Nanobody design against a Bacillota DUF5655 domain-containing protein

The target was a DUF5655 domain-containing protein from Bacillota, possibly a single domain of it.

Target sequence: MDADVLRFFDKMPKALPLYEAFVNKLCSEFDDVTIKVQKTQISFSNTHDFAFVWLPIRKVKGRPDIYIVVSFGLDYQVKDSRIEEVTEPYPKRWTHHVIIQSDSEIDQQLMEWIKQAYSFSLTK

Starting binder, a 123-residue nanobody: EVQLVESGGGLVQPGGSLRLSCAASGFTISRFTQIGWVRRAPGKGEELVAYTLPLNGLTWYADSVKGRFTISADISKNTAYLQMNSLRVEDTAVYYCARLNIYDDDYYTVDYWGQGTLVTVSS

Computed backbone of the complex, before any changes:
């Protein structure tokens, strides 16, 4: 296990298995992914960042006790009940944020969105 | 078209207080936005003063200002704030609002800079 990853999850170690499940699935689909553990996020990039993992360590009423947030950038807004929040950090680029609280939520739908984000980032 | 516009700087005596504001336009300060303040004294390099990530209430402060400055963000107003109390002469600098990428304690990059607001602390 990467020591930087362990440190990132220090304040919520029970979320680490969710991260590992996501990374295992992502790496099974893409060979050429750079993973960077940063202070506030873990980023996934090819030529550009296409996905992120956030660890929301402060408890929020109405949210699960243990979860991660998976984020991905597209050139359009996905309309789906799983999308917790959509932001526009740059003009005409939308970052979508999805709550993941179990391995079963790392499913075909999520990975299809990640695949689209991967492809979008290559054309940037 | 992205802009960060600071206000609230000025001249203040040692021990005084100022509140800086940073209004963002062209993007939304969201729960996933790392936003903060960088300062530069005349003829000196930059110092990261404080930043916040609203997602989890994270705040960080340089040792030089810890206990005296408080950073916050109001997402509904698309604005970040820096409350500066117990000001000292060494706090004199131009203060820049910045959207940041924080990699570790010693390394960050800046996506967008504000224009800066001057804070002068003198008797």
């Amino acid at each position: 296990m990467d020591a930087d990853v362990l440190r990132f999850f220090d304040k919520m170690p029970k979320a680490l298995p969710l991260y590992e499940a996501f990374v295992n699935k992502l790496c099974s689909e893409f060979d050429d992914v750079t993973i960077k553990v940063q202070k506030t996020q873990i980023s996934f990039s090819n030529t550009h960042d296409f996905a992120f993992v956030w660890l929301p360590i402060r408890k929020v009423k109405g949210r699960p006790d243990i979860y991660i947030v998976v984020s991905f950038g597209l050139d359009y807004q996905v309309k789906d009940s799983r999308i917790e929040e959509v932001t526009e950090p740059y003009p005409k680029r939308w970052t979508h944020h999805v709550i993941i609280q179990s391995d079963s939520e790392i499913d075909q739908q999520l990975m299809e969105w990640i695949k689209q984000a991967y492809s979008f980032s290559l054309t940037k | 078209e992205v802009q960060l516009v600071e206000s609230g700087g000025g001249l203040v005596q040692p021990g005084g207080s100022l509140r800086l504001s940073c209004a963002a336009s062209g993007f939304t300060i969201s729960r996933f936005t790392q936003i903060g303040w960088v300062r530069r004294a005349p003829g000196k390099g930059e110092e990261l003063v404080a930043y916040t990530l609203p997602l989890n209430g994270l705040t960080w402060y340089a040792d030089s200002v810890k206990g005296r400055f408080t950073i916050s963000a109001d997402i509904s107003k698309n604005t970040a704030y820096l409350q500066m109390n117990s000001l000292r002469v060494e706090d004199t600098a131009v203060y820049y609002c910045a959207r940041l990428n924080i990699y570790d304690d010693d390394y960050y990059t800046v996506d967008y800079w504000g224009q800066g607001t001057l804070v002068t602390v003198s008797s």

The target site combined a strand surface bearing W54, V69, E85 and H97 with loops around K39, P56 and Y90. The starting binder placed CDR1 on the strands, CDR2 against target T40 and W54 to I57, and CDR3 at the K39 and Y90 loops. Numbering is sequential along each chain, not by an antibody scheme, and all mutations are the binder's. Nothing was measured; every structure and outcome here is a computed prediction.

Trial 1. The L55->F, N56->V variant was expected to bind far more weakly than the current lead, then the starting design. In CDR2, L55 had rested against target W54 and P56, and N56 against target P56 and I57. The variant could not be placed reliably. A large ring beside a branched side chain may have fitted this stretch poorly.

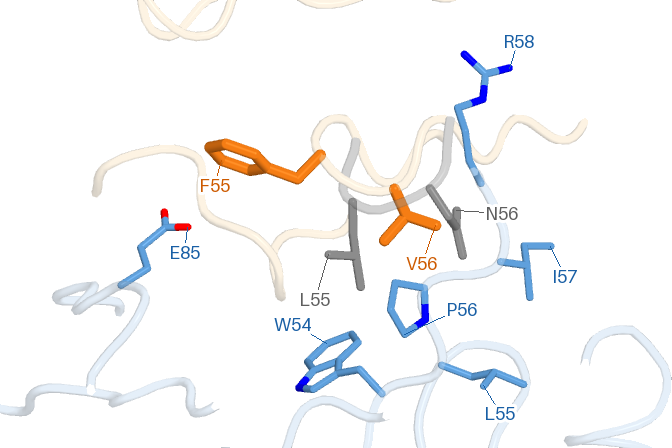
L55->F and N56->V overlaid on the earlier pose near target W54, P56 and I57, with old side chains gray, new ones orange and target residues blue. These views use one predicted model apiece and draw its polar contacts as dashes; the text counts only contacts that most of the models share.

Trial 2. What L53->N, L55->F and N56->T did to predicted binding was reduce it relative to the current lead. Binder L53 had lain against target T40 and W54, so asparagine plausibly removed useful nonpolar surface. With no dependable pose, that effect could not be separated from the neighboring CDR2 changes.

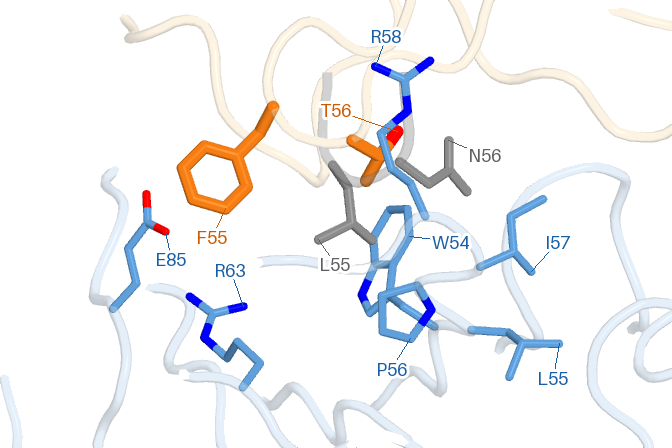
L55->F and N56->T overlaid on the earlier pose near target W54, P56 and I57.

Trial 3. The N56->V, Y103->F variant was built from the current lead and was modelled as the weaker binder. In CDR3, Y103 had contacted target Q38 and made a backbone-to-backbone hydrogen bond with target K39. Phenylalanine could in principle keep both, casting some suspicion on valine beside target P56 and I57, but the variant's placement was too uncertain to tell.

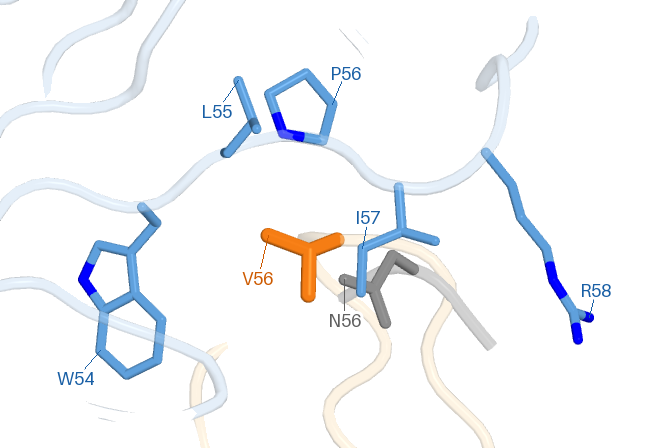
N56->V beside target P56, I57 and R58.

Trial 4. F27->R, F32->N and N56->S were flagged for a large predicted loss of affinity. In CDR1, F27 had only grazed target E88 and P89, whereas F32 had covered target W54, V69 and H97. Losing that ring was a likely cause, although serine also shortened the side chain facing target P56 and I57, and no trustworthy pose emerged.

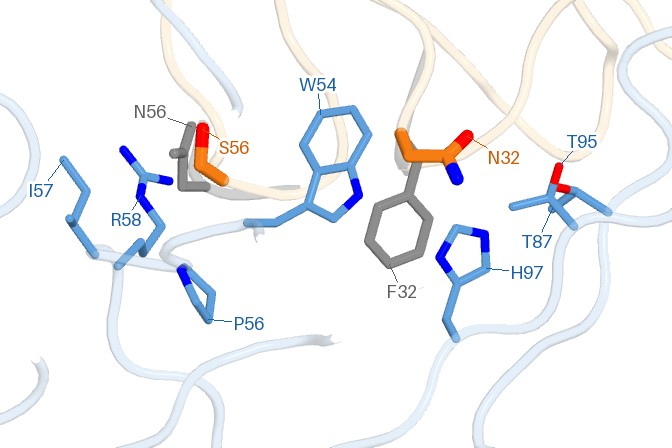
F32->N and N56->S overlaid on the earlier pose near target W54, P56, I57 and H97.

Trial 5. Assessed for binding to the target, the P54->E, N56->Q variant was predicted to bind far more strongly than the current lead, and both mutations were kept. Binder P54 had made no consistent contact; glutamate lay against target R58 and formed a salt bridge with it. Binder Q56 gave up asparagine's contact with target P56 but stayed on I57 and hydrogen-bonded to the backbone of target T40 and L55, probably thanks to its longer reach. Binder L55 also gained backbone hydrogen bonds with target I57 and R58, suggesting a better-seated CDR2, and R99 in CDR3 settled against target P89.

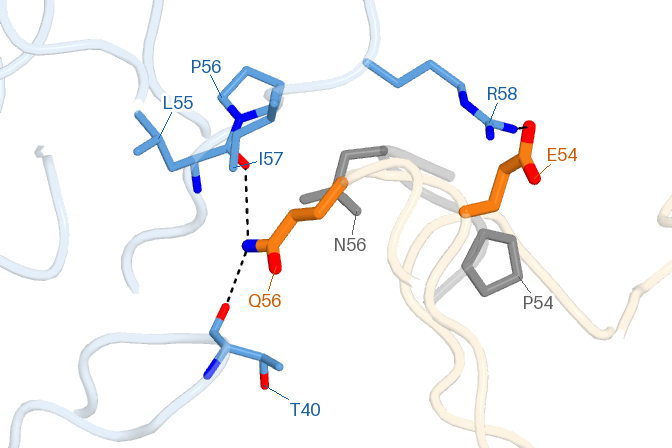
P54->E and N56->Q with target T40, L55, I57 and R58.

Trial 6. The R31->Q, F32->Y variant was expected to bind more strongly than the current lead, and replaced it. In CDR1, R31 had formed a salt bridge with target E85 while sitting near the like charge of target R63. Neutral glutamine hydrogen-bonded to both, presumably relieving repulsion. Tyrosine retained the ring's contacts with target W54, V69, E85 and H97. Binder E54 traded its packing against target R58 for a backbone hydrogen bond. Neither mutation was tried alone.

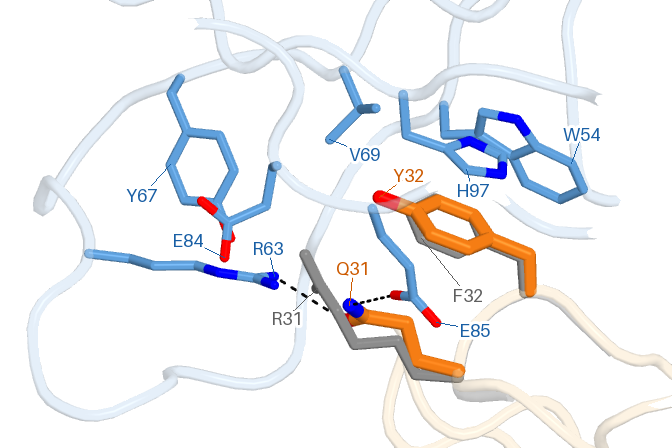
R31->Q and F32->Y with target W54, R63, V69, E85 and H97.

Trial 7. The effect of Q31->L and D111->T on computed binding was to reduce it against the current lead. Leucine touched target V60 but gave up the hydrogen bonds to target R63 and E85. In CDR3, threonine stayed against target Y90 without aspartate's hydrogen bond. Binder E54 also lost its backbone bond to target R58. These polar losses apparently outweighed a new bond from binder Y32 to target R63.

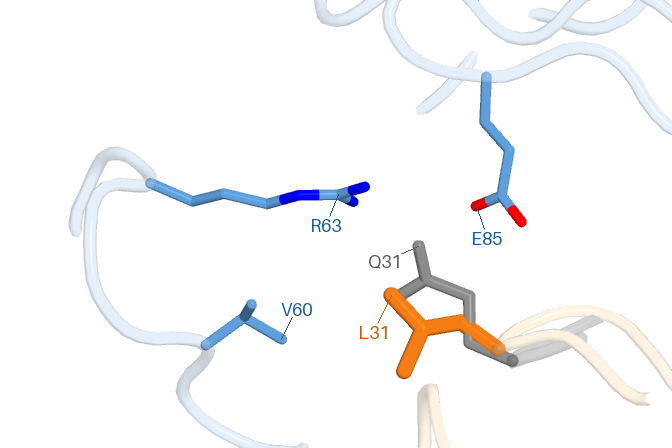
Q31->L with target V60, R63 and E85.

Trial 8. Built from the current lead, the Y32->V, R99->L variant was predicted to be much the weaker binder. Its position on the target was unresolved. Valine probably could not span target W54, V69, E85 and H97 as the ring had, and leucine's side chain could not replace the hydrogen bond from binder R99 to the backbone of target P89.

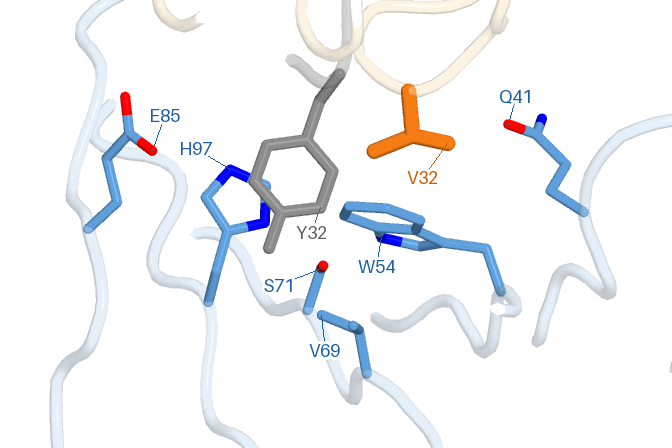
Y32->V with target W54, V69, E85 and H97.

Trial 9. L55->I, G57->S and N101->R were flagged for a predicted affinity gain, and all were carried forward. Isoleucine preserved the packing against target W54 and P56 and the backbone bonds to target I57 and R58. Serine rested on target R58, which glycine had only brushed. In CDR3, N101 had scarcely reached target Y90; arginine hydrogen-bonded to target Q38 and formed a salt bridge with target D49, a plausible but unisolated source of the gain. Binder E54 regained packing on target R58, and binder I102 added a backbone hydrogen bond to target T40. In exchange, binder Q31 lost its bond to target R63, Q56 its bond to target L55, and D111 its packing on target Y90.

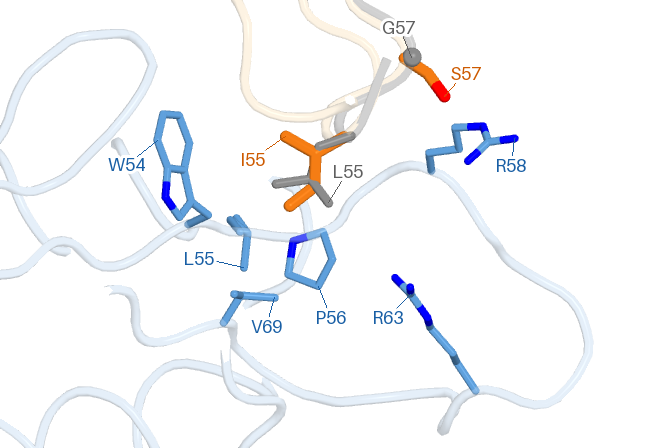
L55->I and G57->S with target W54, P56 and R58.

Trial 10. When binding was modelled for the Y32->H, Q56->A variant, it came out far weaker than for the current lead. No reliable arrangement was found. Histidine offered a smaller, more polar ring to target W54, V69 and H97, and alanine lacked the amide that had reached the backbone of target T40. Either could have mattered.

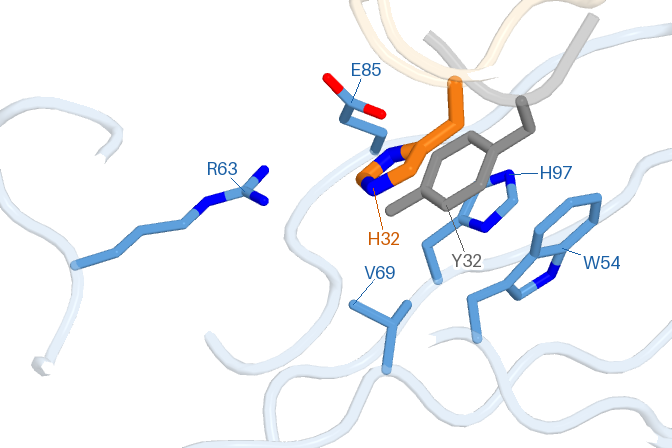
Y32->H with target W54, V69 and H97.

Trial 11. The Y51->K, Y112->F variant was expected to show far weaker binding than the current lead. Y51 in CDR2 had skimmed target K39, and Y112 in CDR3 had leaned on target Y90; neither replacement held a stable contact. Binder Q31 lost its bond to target E85, and binder Q34 its hold on target T40. Binder Q56 and I102 gained contacts, suggesting that the interface had shifted.

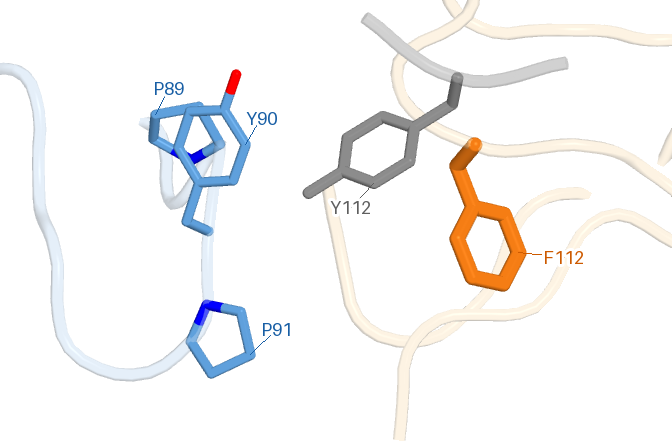
Y112->F with target P89, Y90 and P91.

Trial 12. What Q56->W and R101->F did to predicted binding was cut it sharply relative to the current lead. Tryptophan found room against target T40 and I57, hydrogen-bonding to the target backbone at L55 instead of T40. Phenylalanine lost arginine's links to target Q38 and D49 and only grazed target Q41 and Y90, while binder I102 lost its bond to target T40. New contacts from binder F27 and Y51 evidently did not compensate.

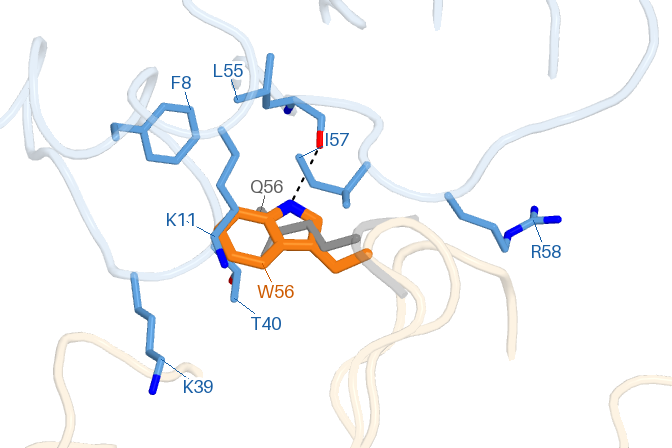
Q56->W with target T40, L55 and I57.

Trial 13. The Y32->F, Y51->N, Y112->R variant, made from the current lead, was computed to be by far the weaker binder. It had no convincing pose. Phenylalanine at binder position 32 had served in earlier leads, so the likelier causes were the removal of the tyrosines beside target K39 and Y90.

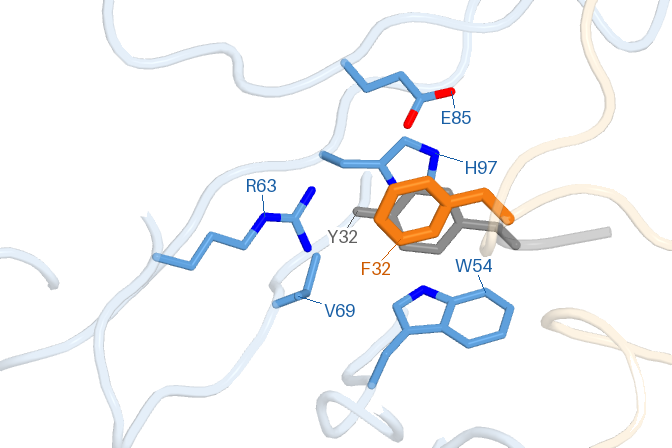
Y32->F with target W54, V69 and H97.

Trial 14. Y32->N and Y103->R drew a flag for a large modelled affinity loss. Together they removed the rings lying on target W54, V69 and H97 and on target Q38. Arginine may also have been repelled by target K39, but the complex was too uncertain to show this.

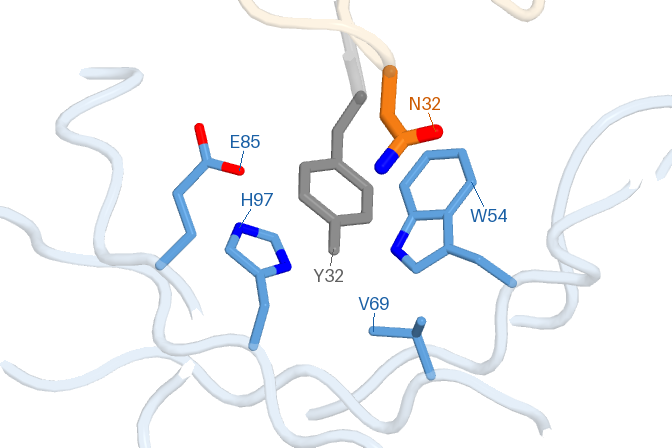
Y32->N overlaid on the earlier pose near target W54, V69, E85 and H97.

Trial 15. Assessed against the target, the L53->N, R101->A variant was predicted to bind far less strongly than the current lead. Its contacts could not be assigned. Asparagine was probably a poor substitute for leucine against target T40 and W54, and alanine could not reproduce arginine's bonds to target Q38 and D49.

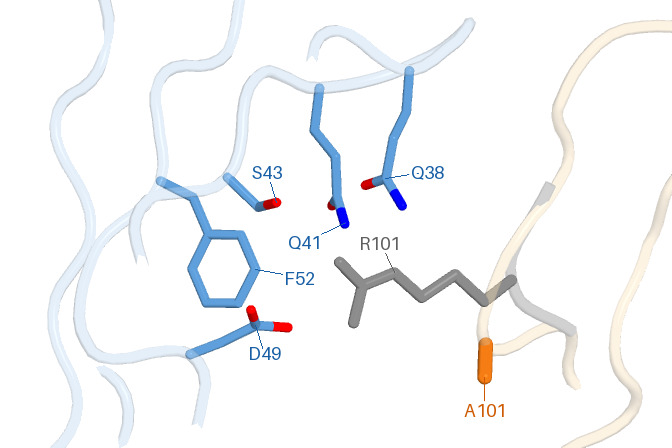
R101->A with target Q38, Q41 and D49.

Trial 16. The I55->F, Q56->E, Y103->I variant was expected to bind far more weakly than the current lead. Both mutated CDR2 residues lost their steady contacts, including the backbone pairing with target I57 and R58. Binder R101 and I102 lost hydrogen bonds to target Q38 and T40, respectively. Binder I103 kept tyrosine's contacts with target Q38 and K39, which pointed toward CDR2 as the main problem.

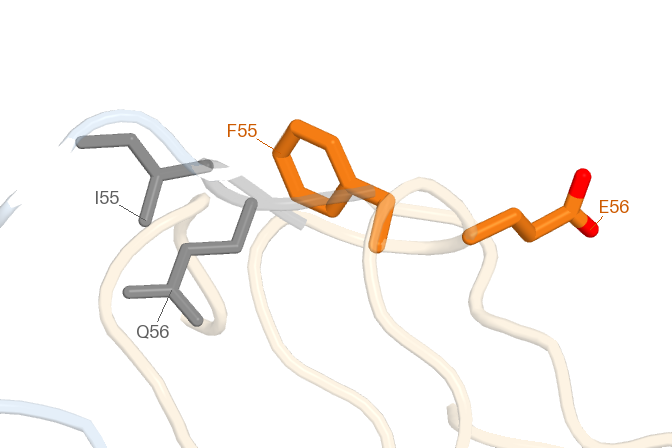
I55->F and Q56->E, with the old binder overlaid on the new pose and no target residue near enough to draw.

The best design came from trial 9 and was predicted to bind far more strongly than the start, with a confidently modelled interface. It carried R31->Q, F32->Y, P54->E, L55->I, N56->Q, G57->S and N101->R.

Final sequence: EVQLVESGGGLVQPGGSLRLSCAASGFTISQYTQIGWVRRAPGKGEELVAYTLEIQSLTWYADSVKGRFTISADISKNTAYLQMNSLRVEDTAVYYCARLRIYDDDYYTVDYWGQGTLVTVSS

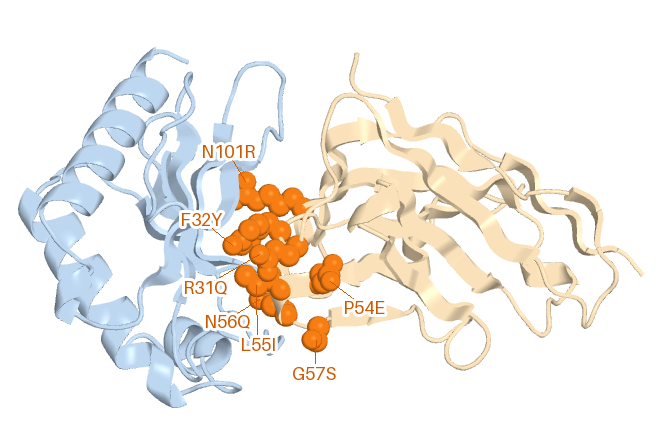
The final complex, with the target pale blue, the binder pale orange and side chains that differ from the start as orange spheres.

Because mutations always came in groups, preferences at single positions remain inferences. The predictions favored a nonpolar center: tyrosine or phenylalanine at binder position 32 over target W54, V69 and H97, with leucine at 53 and leucine or isoleucine at 55 also against target W54. Around it they favored matched polar side chains: binder Q31 near target R63 and E85, acidic E54 and small S57 at target R58, Q56 reaching the target backbone, and basic R101 at target Q38 and D49. The best design also retained binder Q34 at target T40, binder I102, Y103 and D105 around target K39, and binder R99 and Y112 at target P89 and Y90. The predictions disfavored combinations that shrank binder residue 32, put asparagine at 53 or phenylalanine at 55, removed the polar groups at 31, 56, 99 or 101, or replaced Y51 and Y112 together.